# Fitting a minibinder to a lactate operon regulator

A binder for this site has to cover a long, chemically mixed surface. Leucines, isoleucines and alanines line the target's helices, with charged side chains among them and loops offering backbone groups for hydrogen bonding. Covering a nonpolar patch can pay off, but covering a polar group costs it its water, and the binder has to supply something in return.

The target was the putative L-lactate dehydrogenase operon regulatory protein of Methylobrevis pamukkalensis, and the binder was a 65-residue design with three helices. All structures and binding effects here were predicted rather than measured, and could be wrong.

Target sequence: MPAERTETPPTLRVFACEAIRKLISEMDIYGDTGDIRLDERELAAELGVSRTPIREALCVLAREGLVRSIARTGFFVERKSRGEIVEMICALASLEAMAARLAARNALDEDLEALADVFRDLDAEDADDLDAYSDANLRFHQEILRLGGNAVIGNMTRA

Starting binder: MPLDSLIYYFLKGFAKEKSAKKIKKVFKIARSFVFAVLSEDDDGDEEAEVELREKHVEEIAEVLK

Modelled complex:
Amino acid sequence: MPAERTETPPTLRVFACEAIRKLISEMDIYGDTGDIRLDERELAAELGVSRTPIREALCVLAREGLVRSIARTGFFVERKSRGEIVEMICALASLEAMAARLAARNALDEDLEALADVFRDLDAEDADDLDAYSDANLRFHQEILRLGGNAVIGNMTRA
Amino acid sequence: MPLDSLIYYFLKGFAKEKSAKKIKKVFKIARSFVFAVLSEDDDGDEEAEVELREKHVEEIAEVLK
Repeated sequence: MPAERTETPPTLRVFACEAIRKLISEMDIYGDTGDIRLDERELAAELGVSRTPIREALCVLAREGLVRSIARTGFFVERKSRGEIVEMICALASLEAMAARLAARNALDEDLEALADVFRDLDAEDADDLDAYSDANLRFHQEILRLGGNAVIGNMTRA
Repeated sequence: MPLDSLIYYFLKGFAKEKSAKKIKKVFKIARSFVFAVLSEDDDGDEEAEVELREKHVEEIAEVLK
């Protein structure tokens, strides 16, 4: 007996994107050595939608970097090696150094001091809540970009 | 997805359960780099900033092995 929905559902593409993103986040993508295929027909059946919004969602996720599209073969879960992750962090650090330099010139001292306090309680807590820690890190990085006053740098680090 | 969100997603997927401390340490190293740049009053020494960035990236790579 299904529960009655109380929220306005998103478009089918947005619903499919969120659902597939959740499925991928729950996978152990580094536990096996083989590629993880994302089958359009199976996903459509699992999510209760047609294949069209699934394909559209997979294309969006491929553009975002969570999914890899291989012509004539299909869609697969994207995987990054340790070295590739370090390279991505290096690129982000370069952008954040510029943003930090601009923030040092443009921001009020009280705003900069508030950044130092963002993590005091989280750093003292159990590290097992990585989602909360990750969210705080994202807010910190976005605030540095805002205080630097450079919308172009902010857009390059946002999807 | 923002680049930083994508990095955090792969870091979480890459790390095993006991590596939660490693992920937190990586974030701490990245933050310390940002604060070091914020604290410098010398805005003309790009070579020093590059060396500082490379040192922090190397520290992160060592944590991740």

At each step, a script made one or more substitutions in the running best, initially the starting binder, and the variant was compared with it.

## Step 1: E46I

Glu46, in the binder's third helix, had no steady contact with the target. Replacing it with isoleucine brought no real change in predicted binding. Ile46 found no partner either, so the position probably contributed little to the interface. The starting design remained the running best.

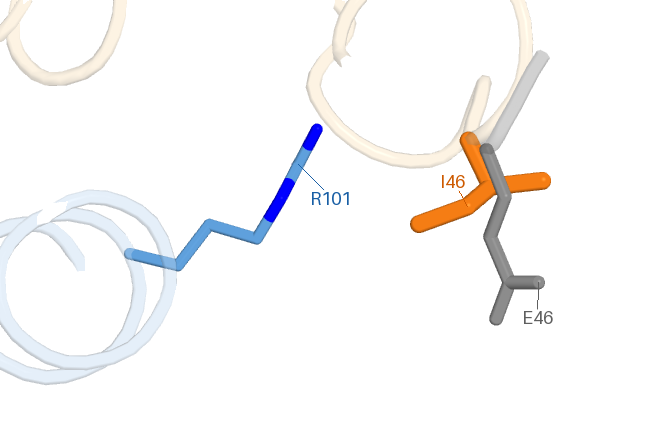
E46I near the target's Arg101, with the old side chain in gray, the new one in orange and target residues in blue. These views use one predicted model apiece and draw its polar contacts as dashes; only those that persist from model to model count as bonds in the text.

## Step 2: D4I

Asp4, early in the binder's first helix, lay against the target's Leu138. What D4I did, basically, was boost predicted binding by a large margin. Ile4 nestled against the target's Leu92, His141 and Leu145. A carboxylate is costly to bury in such nonpolar surroundings, and the previous step's model had also placed Asp4 near the target's like-charged Glu96. Losing the charge may therefore have mattered as much as the new packing. This variant became the running best.

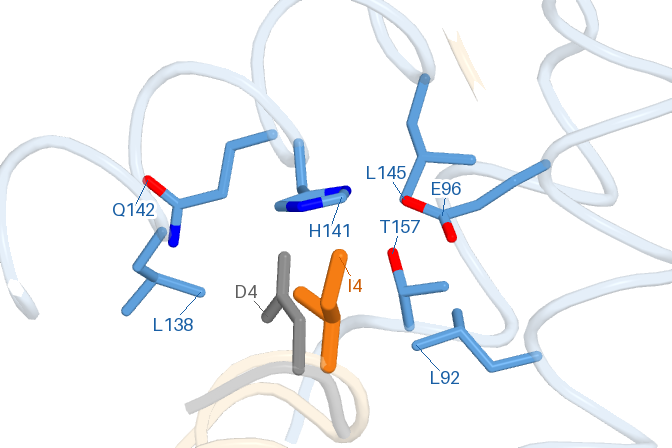
D4I among the target's Leu92, Glu96, Leu138, His141 and Leu145.

## Step 3: L38K

Leu38, in the second helix, rested on the target's Ala100, Ala104 and Ile144. In this binder, L38K sharply reduced predicted binding. Lys38 kept Ala104 and reached the target's Leu112, but left Ala100 and Ile144. The likely trouble was a charge on a hydrocarbon patch with nothing to balance it. Leucine stayed.

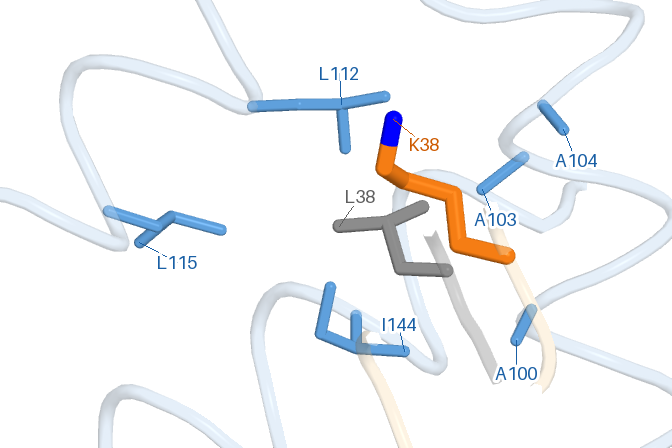
L38K with the target's Ala100, Ala104, Leu112 and Ile144.

## Step 4: I4V + L38M

The binder's Ile4 touched the target's Leu92, His141 and Leu145, while its Leu38 touched Ala100, Ala104 and Ile144. With valine and methionine in their places, computed binding persisted about unchanged. Val4 held only Leu145, and Met38 kept both alanines. Both positions seemed to tolerate a different uncharged shape, although the substitutions were only tested together. Neither was kept.

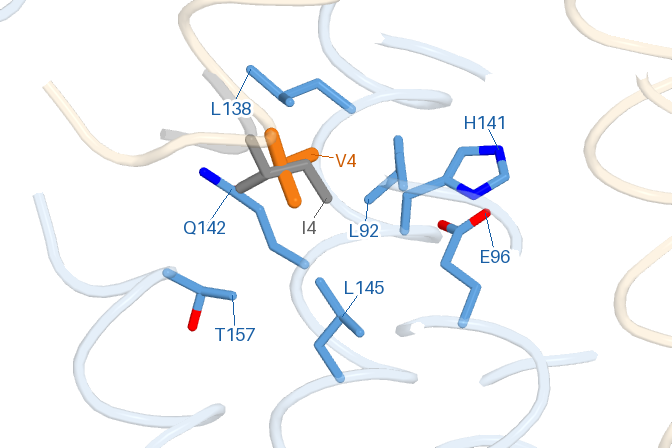
I4V with the target's Leu92, His141 and Leu145.

## Step 5: G13R + F33Y

Gly13, in the first helix, just grazed the target's Tyr30, and Phe33, in the second, sat on the target's Ala93. With G13R + F33Y, the models suggested, the binder might well bind just as before. Arg13 hydrogen-bonded to the backbone of the target's Ile24 and Met27, while Tyr33 added a bond to the Ala93 backbone. Hydrogen bonds from the binder's Met1 and Ser5 disappeared, perhaps offsetting the gains. The running best stood.

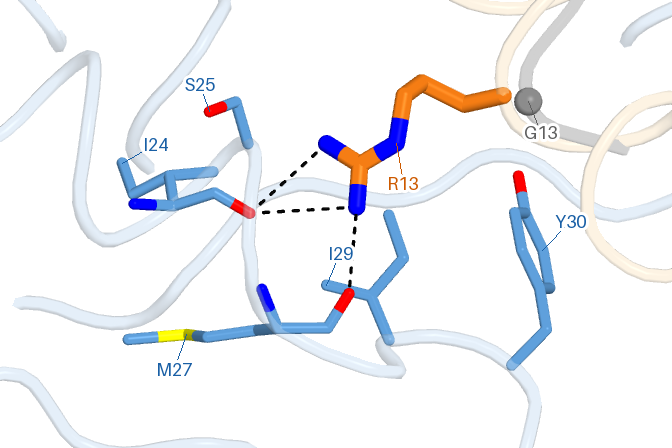
G13R beside the target's Ile24, Ser25, Met27, Ile29 and Tyr30.

## Step 6: F10L + F33D

The first helix's Phe10 fitted among the target's Ile29, Glu78, Arg79, Lys80 and Ile85, and the binder's Phe33 covered Ala93. The predicted verdict on replacing them with leucine and aspartate was much weaker binding. Leu10 retained Lys80 and Ile85 and picked up the target's Met88, but no longer reached the rest. Asp33 made no lasting contact. Losing either ring could explain the drop, and the pair was discarded.

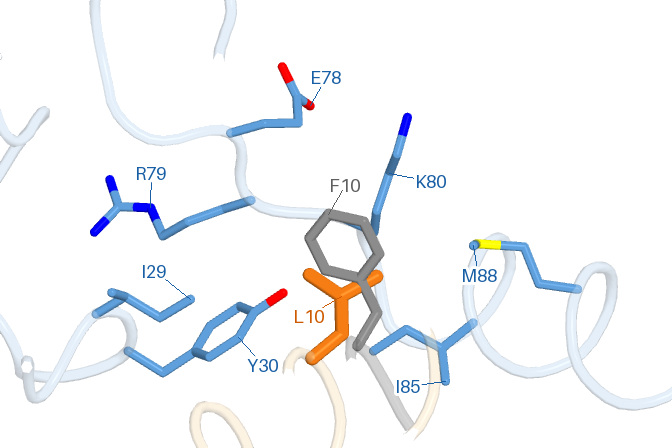
F10L with the target's Ile29, Glu78, Arg79, Lys80, Ile85 and Met88.

## Step 7: S5E + G13Q

Ser5, in the first helix, hydrogen-bonded to the target's Gln142, while the binder's Gly13 only brushed Tyr30. S5E + G13Q was a large predicted improvement on the running best, and both substitutions were carried forward.

Glu5 preserved the bond to Gln142 and also leaned on the target's Leu138. Gln13 lay against the target's Ile29 and Tyr30 and bonded to the backbone of Met27 and Ile29. A glutamine amide can both donate and accept hydrogen bonds, which suits an exposed loop, and both new residues favor helices more than the old ones. Arg13 had also bonded to this loop without a net gain, however, and the credit could not be divided between the two positions.

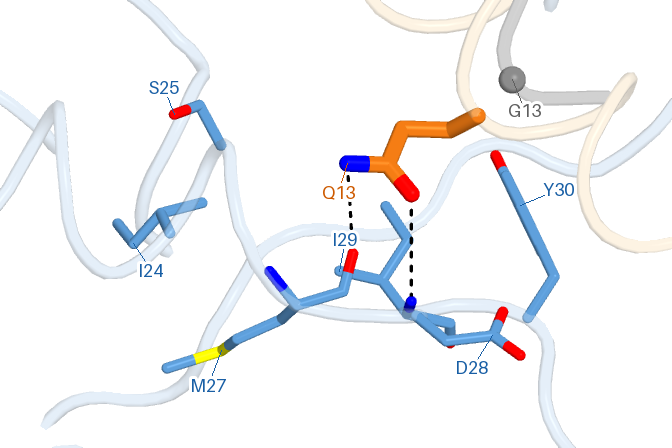
G13Q beside the target's Met27, Ile29 and Tyr30.

## Step 8: K24V

Lys24, in the second helix, lay along the target's Leu130 and Tyr133 and hydrogen-bonded to the Ala127 backbone. Swapping it for valine reduced predicted binding. Val24 touched only Tyr133. Lysine apparently served twice, with its hydrocarbon stem for packing and its amine for the target's acidic loop, and valine was too short to replace it. Lys24 was retained.

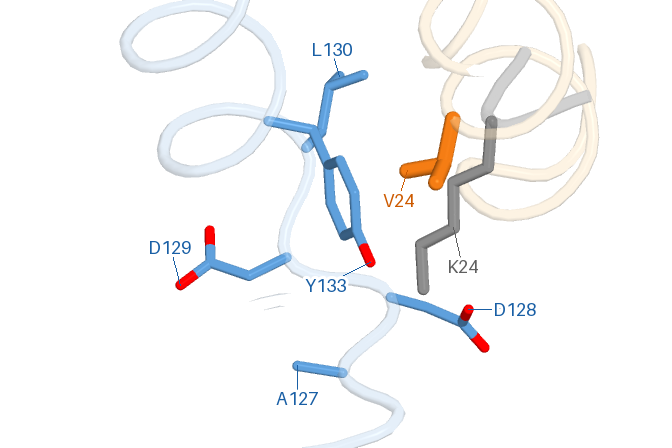
K24V with the target's Ala127, Asp128, Asp129, Leu130 and Tyr133.

## Step 9: E17Q

Glu17, at the end of the first helix, rested against the target's Tyr30. In this binder, E17Q did not appreciably alter computed binding. Gln17 kept that contact and gained a hydrogen bond to the target's Asp28. Such a bond may be worth little where water competes for it. The substitution was not adopted.

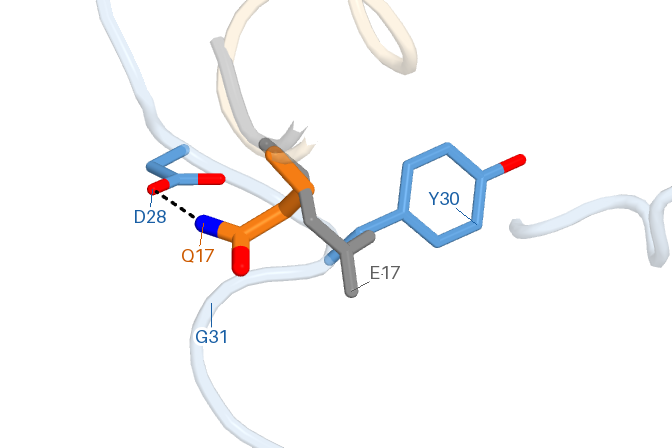
E17Q near the target's Asp28, Tyr30 and Gly31.

## Step 10: L38K

In the running best, which now included Glu5 and Gln13, Leu38 sat on the target's Ala100, Ala103 and Ala104. With lysine there, predicted binding deteriorated steeply. Lys38 left the alanines and touched only the target's Leu112. The changes in the first helix had evidently not made this patch more hospitable to a charge, and leucine stayed.

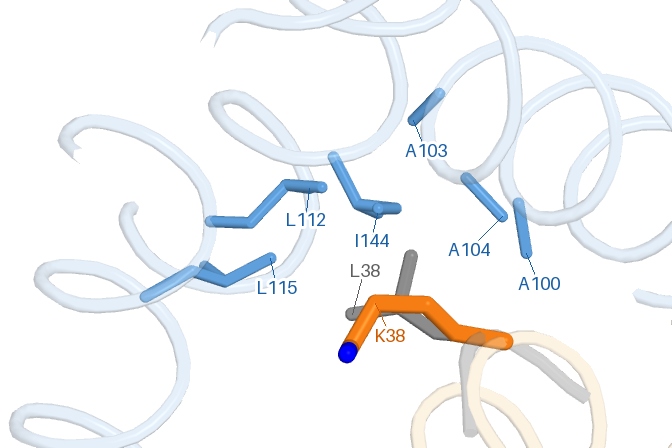
L38K with the target's Ala100, Ala103, Ala104 and Leu112.

## Step 11: K28H + R31N

In the second helix, Lys28 and Arg31 both formed salt bridges with the target's Asp123. Arg31 also lay against the target's Phe119, Leu122 and Phe140, and hydrogen-bonded to Tyr133, Asn137 and the Leu122 backbone. With K28H + R31N, the binder was predicted to bind about as avidly as before.

The salt bridges vanished, but His28 still touched Asp123, and Asn31 kept both phenylalanines while bonding to the target's Asn137 and His141. The bridges may have barely repaid the cost of shedding water. The running best was unchanged.

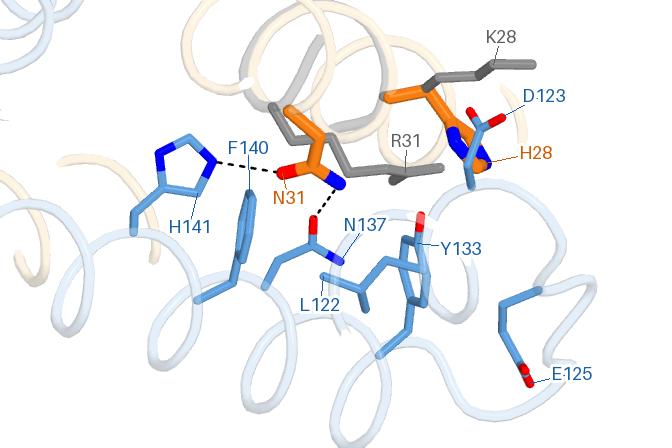
R31N and K28H with the target's Leu122, Asp123, Tyr133, Asn137, Phe140 and His141.

## Step 12: K16Q + E46D

The first helix's Lys16 hydrogen-bonded to the backbone of the target's Ser25 and Met27 and touched Asp28. The binder's Glu46 was scarcely in contact with the target's Arg101. For K16Q + E46D, the computed verdict was weaker binding.

Gln16 merely skimmed the loop, and the binder's Gln13 lost its backbone bonds too. Asp46 gained a salt bridge to Arg101. Since position 46 had tolerated isoleucine, the lost lysine was the likelier cause, though it was not tested alone. Both substitutions were dropped.

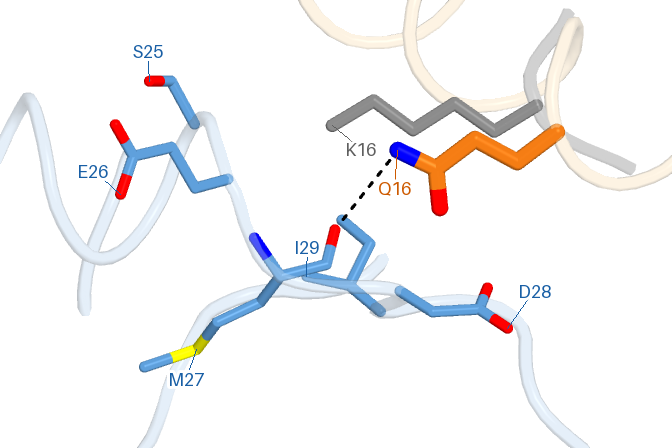
K16Q beside the target's Ser25, Met27, Asp28 and Ile29.

## Step 13: E5M + L6Y

The binder's Glu5 touched the target's Leu138 and bonded to Gln142, while Leu6 sat against the target's Gly65 and Met88. E5M + L6Y was a predicted regression from the running best. Met5 kept Leu138 but lost the hydrogen bond. Tyr6 kept leucine's partners, reached the target's Lys80 and bonded to the Gly65 backbone. The missing glutamate or the bulkier ring could have been responsible, but the contacts did not settle it. Neither substitution went forward.

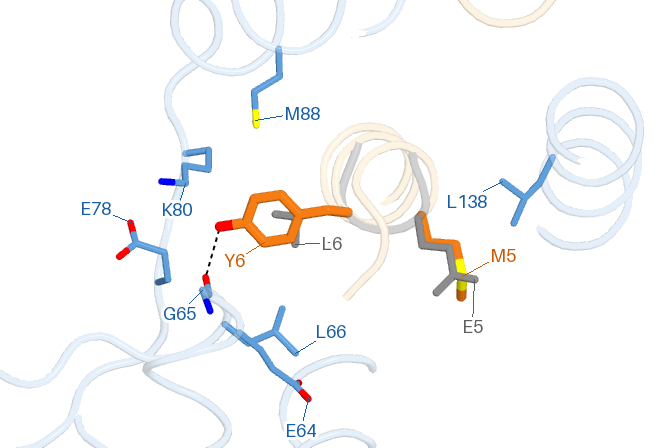
L6Y and E5M with the target's Gly65, Lys80, Met88 and Leu138.

## Step 14: D41A

Asp41, in the loop between the second and third helices, had no consistent partner on the target. Changing it to alanine essentially left predicted binding as it was. Ala41 touched the target's Arg101, probably too small a contact to matter. The running best stood.

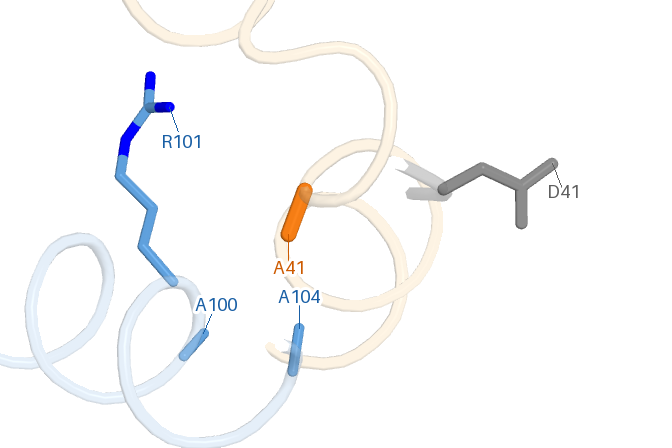
D41A near the target's Ala100, Arg101 and Ala104, with the old binder laid onto the new pose.

## Step 15: A30L + E49L

The second helix's Ala30 barely reached the target's His141. The third helix's Glu49 touched the target's Ala97 and formed a salt bridge with Arg101. In this binder, A30L + E49L made little difference to modelled binding. Leu30 met the target's Ile89, and Leu49 lay against Ala97 and Arg101. Added packing may have balanced the lost salt bridge. The pair was not kept.

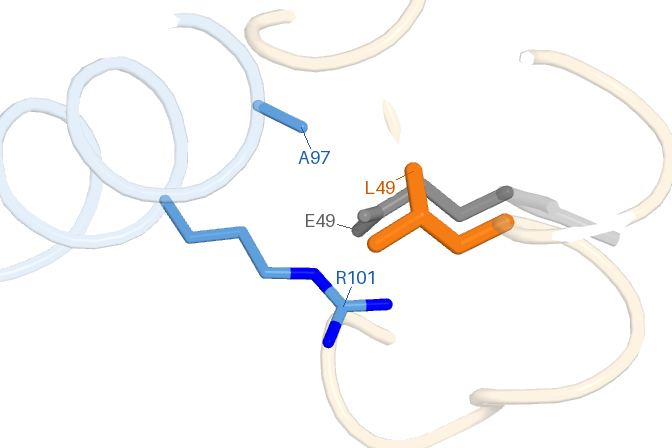
E49L with the target's Ala97 and Arg101.

## Step 16: I4N

The binder's Ile4 now contacted the target's Leu92, Leu138 and His141. With asparagine there, predicted binding held about steady. Asn4 kept both leucines and hydrogen-bonded to the backbone of the target's Thr157. Asparagine is close to the original aspartate in shape but neutral, which suggested that step 2 had gained mainly by removing the charge. Ile4 remained.

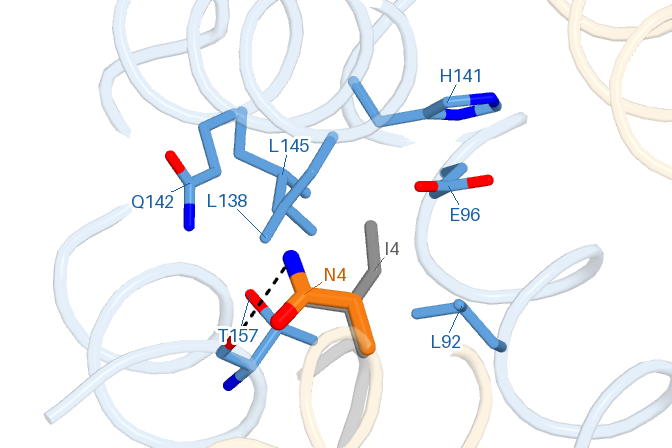
I4N among the target's Leu92, Leu138, His141 and Thr157.

## Step 17: P2E + F27M

Pro2, just ahead of the first helix, touched the target's Thr157, Arg158 and Ala159. Phe27, in the second helix, lay on the target's Tyr133, Ser134 and Asn137. With P2E + F27M, the binder was predicted to bind more avidly, and this variant became the running best.

Glu2 hydrogen-bonded to the target's Gln142, while Glu5 lost its own bond there. The binder's Met1 gained a backbone bond with Ala159, and its Met27 kept Tyr133 and Ser134. Removing proline may have let the chain's start settle better, or flexible methionine may have fitted more comfortably. Neither was tested alone.

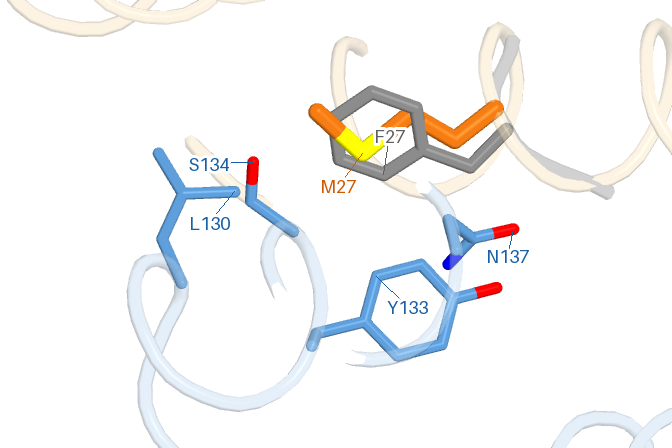
F27M with the target's Tyr133, Ser134 and Asn137.

## Step 18: Y8F + L38K

The first helix's Tyr8 lay along the target's Ser134, Asn137 and Leu138 and hydrogen-bonded to His141. The binder's Leu38 covered the target's Ala100, Ala103, Ala104 and Ile144. The predicted verdict on Y8F + L38K was far weaker binding. Phe8 touched the same residues without the hydrogen bond, while Lys38 had no steady contact at all. L38K alone had been enough for a large drop, so the hydroxyl's value remained unknown. Both substitutions were discarded.

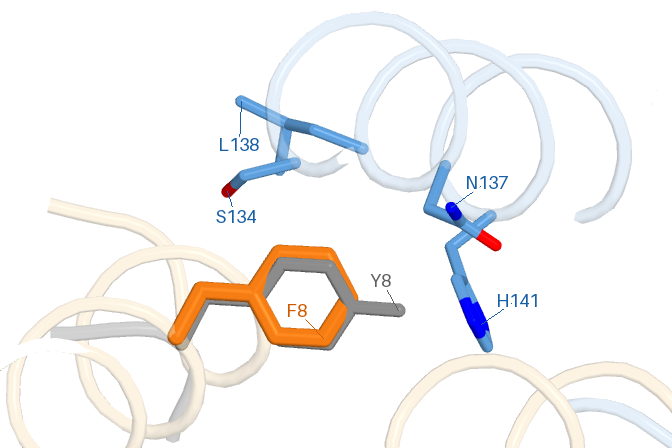
Y8F with the target's Ser134, Asn137, Leu138 and His141.

## The final design

The best design overall came from step 17 and carried P2E + D4I + S5E + G13Q + F27M. It was predicted to bind far better than the starting binder, with a confidently modelled interface.

Final binder: MELIELIYYFLKQFAKEKSAKKIKKVMKIARSFVFAVLSEDDDGDEEAEVELREKHVEEIAEVLK

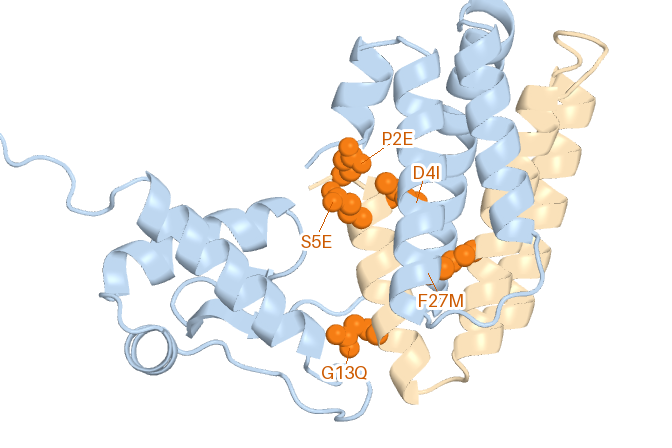
The whole final complex, with the target in pale blue, the binder in pale orange and side chains that differ from the start as orange spheres.

## What this target wants from a binder

The predictions favored uncharged side chains on the target's nonpolar patches. Binder position 38, over Ala100 and Ala104, suited leucine and appeared to tolerate methionine, whereas lysine was consistently costly. Position 4, near the target's Leu92 and Leu138, did well with isoleucine or asparagine and poorly with aspartate. The rings at binder positions 10 and 33 looked worth preserving, although they were only removed together.

At the target's loops, the models favored long polar side chains able to reach backbone groups: the binder's Lys24 and probably Lys16, both in variants that suffered when they were shortened, along with Gln13. Gln13 earned its place together with Glu5, as Glu2 did with Met27, so the predictions supported these as pairs.

Extra hydrogen bonds or packing at binder positions 17, 30, 41 and 49 brought no net predicted gain, and the salt bridges from positions 28 and 31 appeared replaceable. Above all, the predictions favored keeping unpaired charges off the target's hydrocarbon surfaces.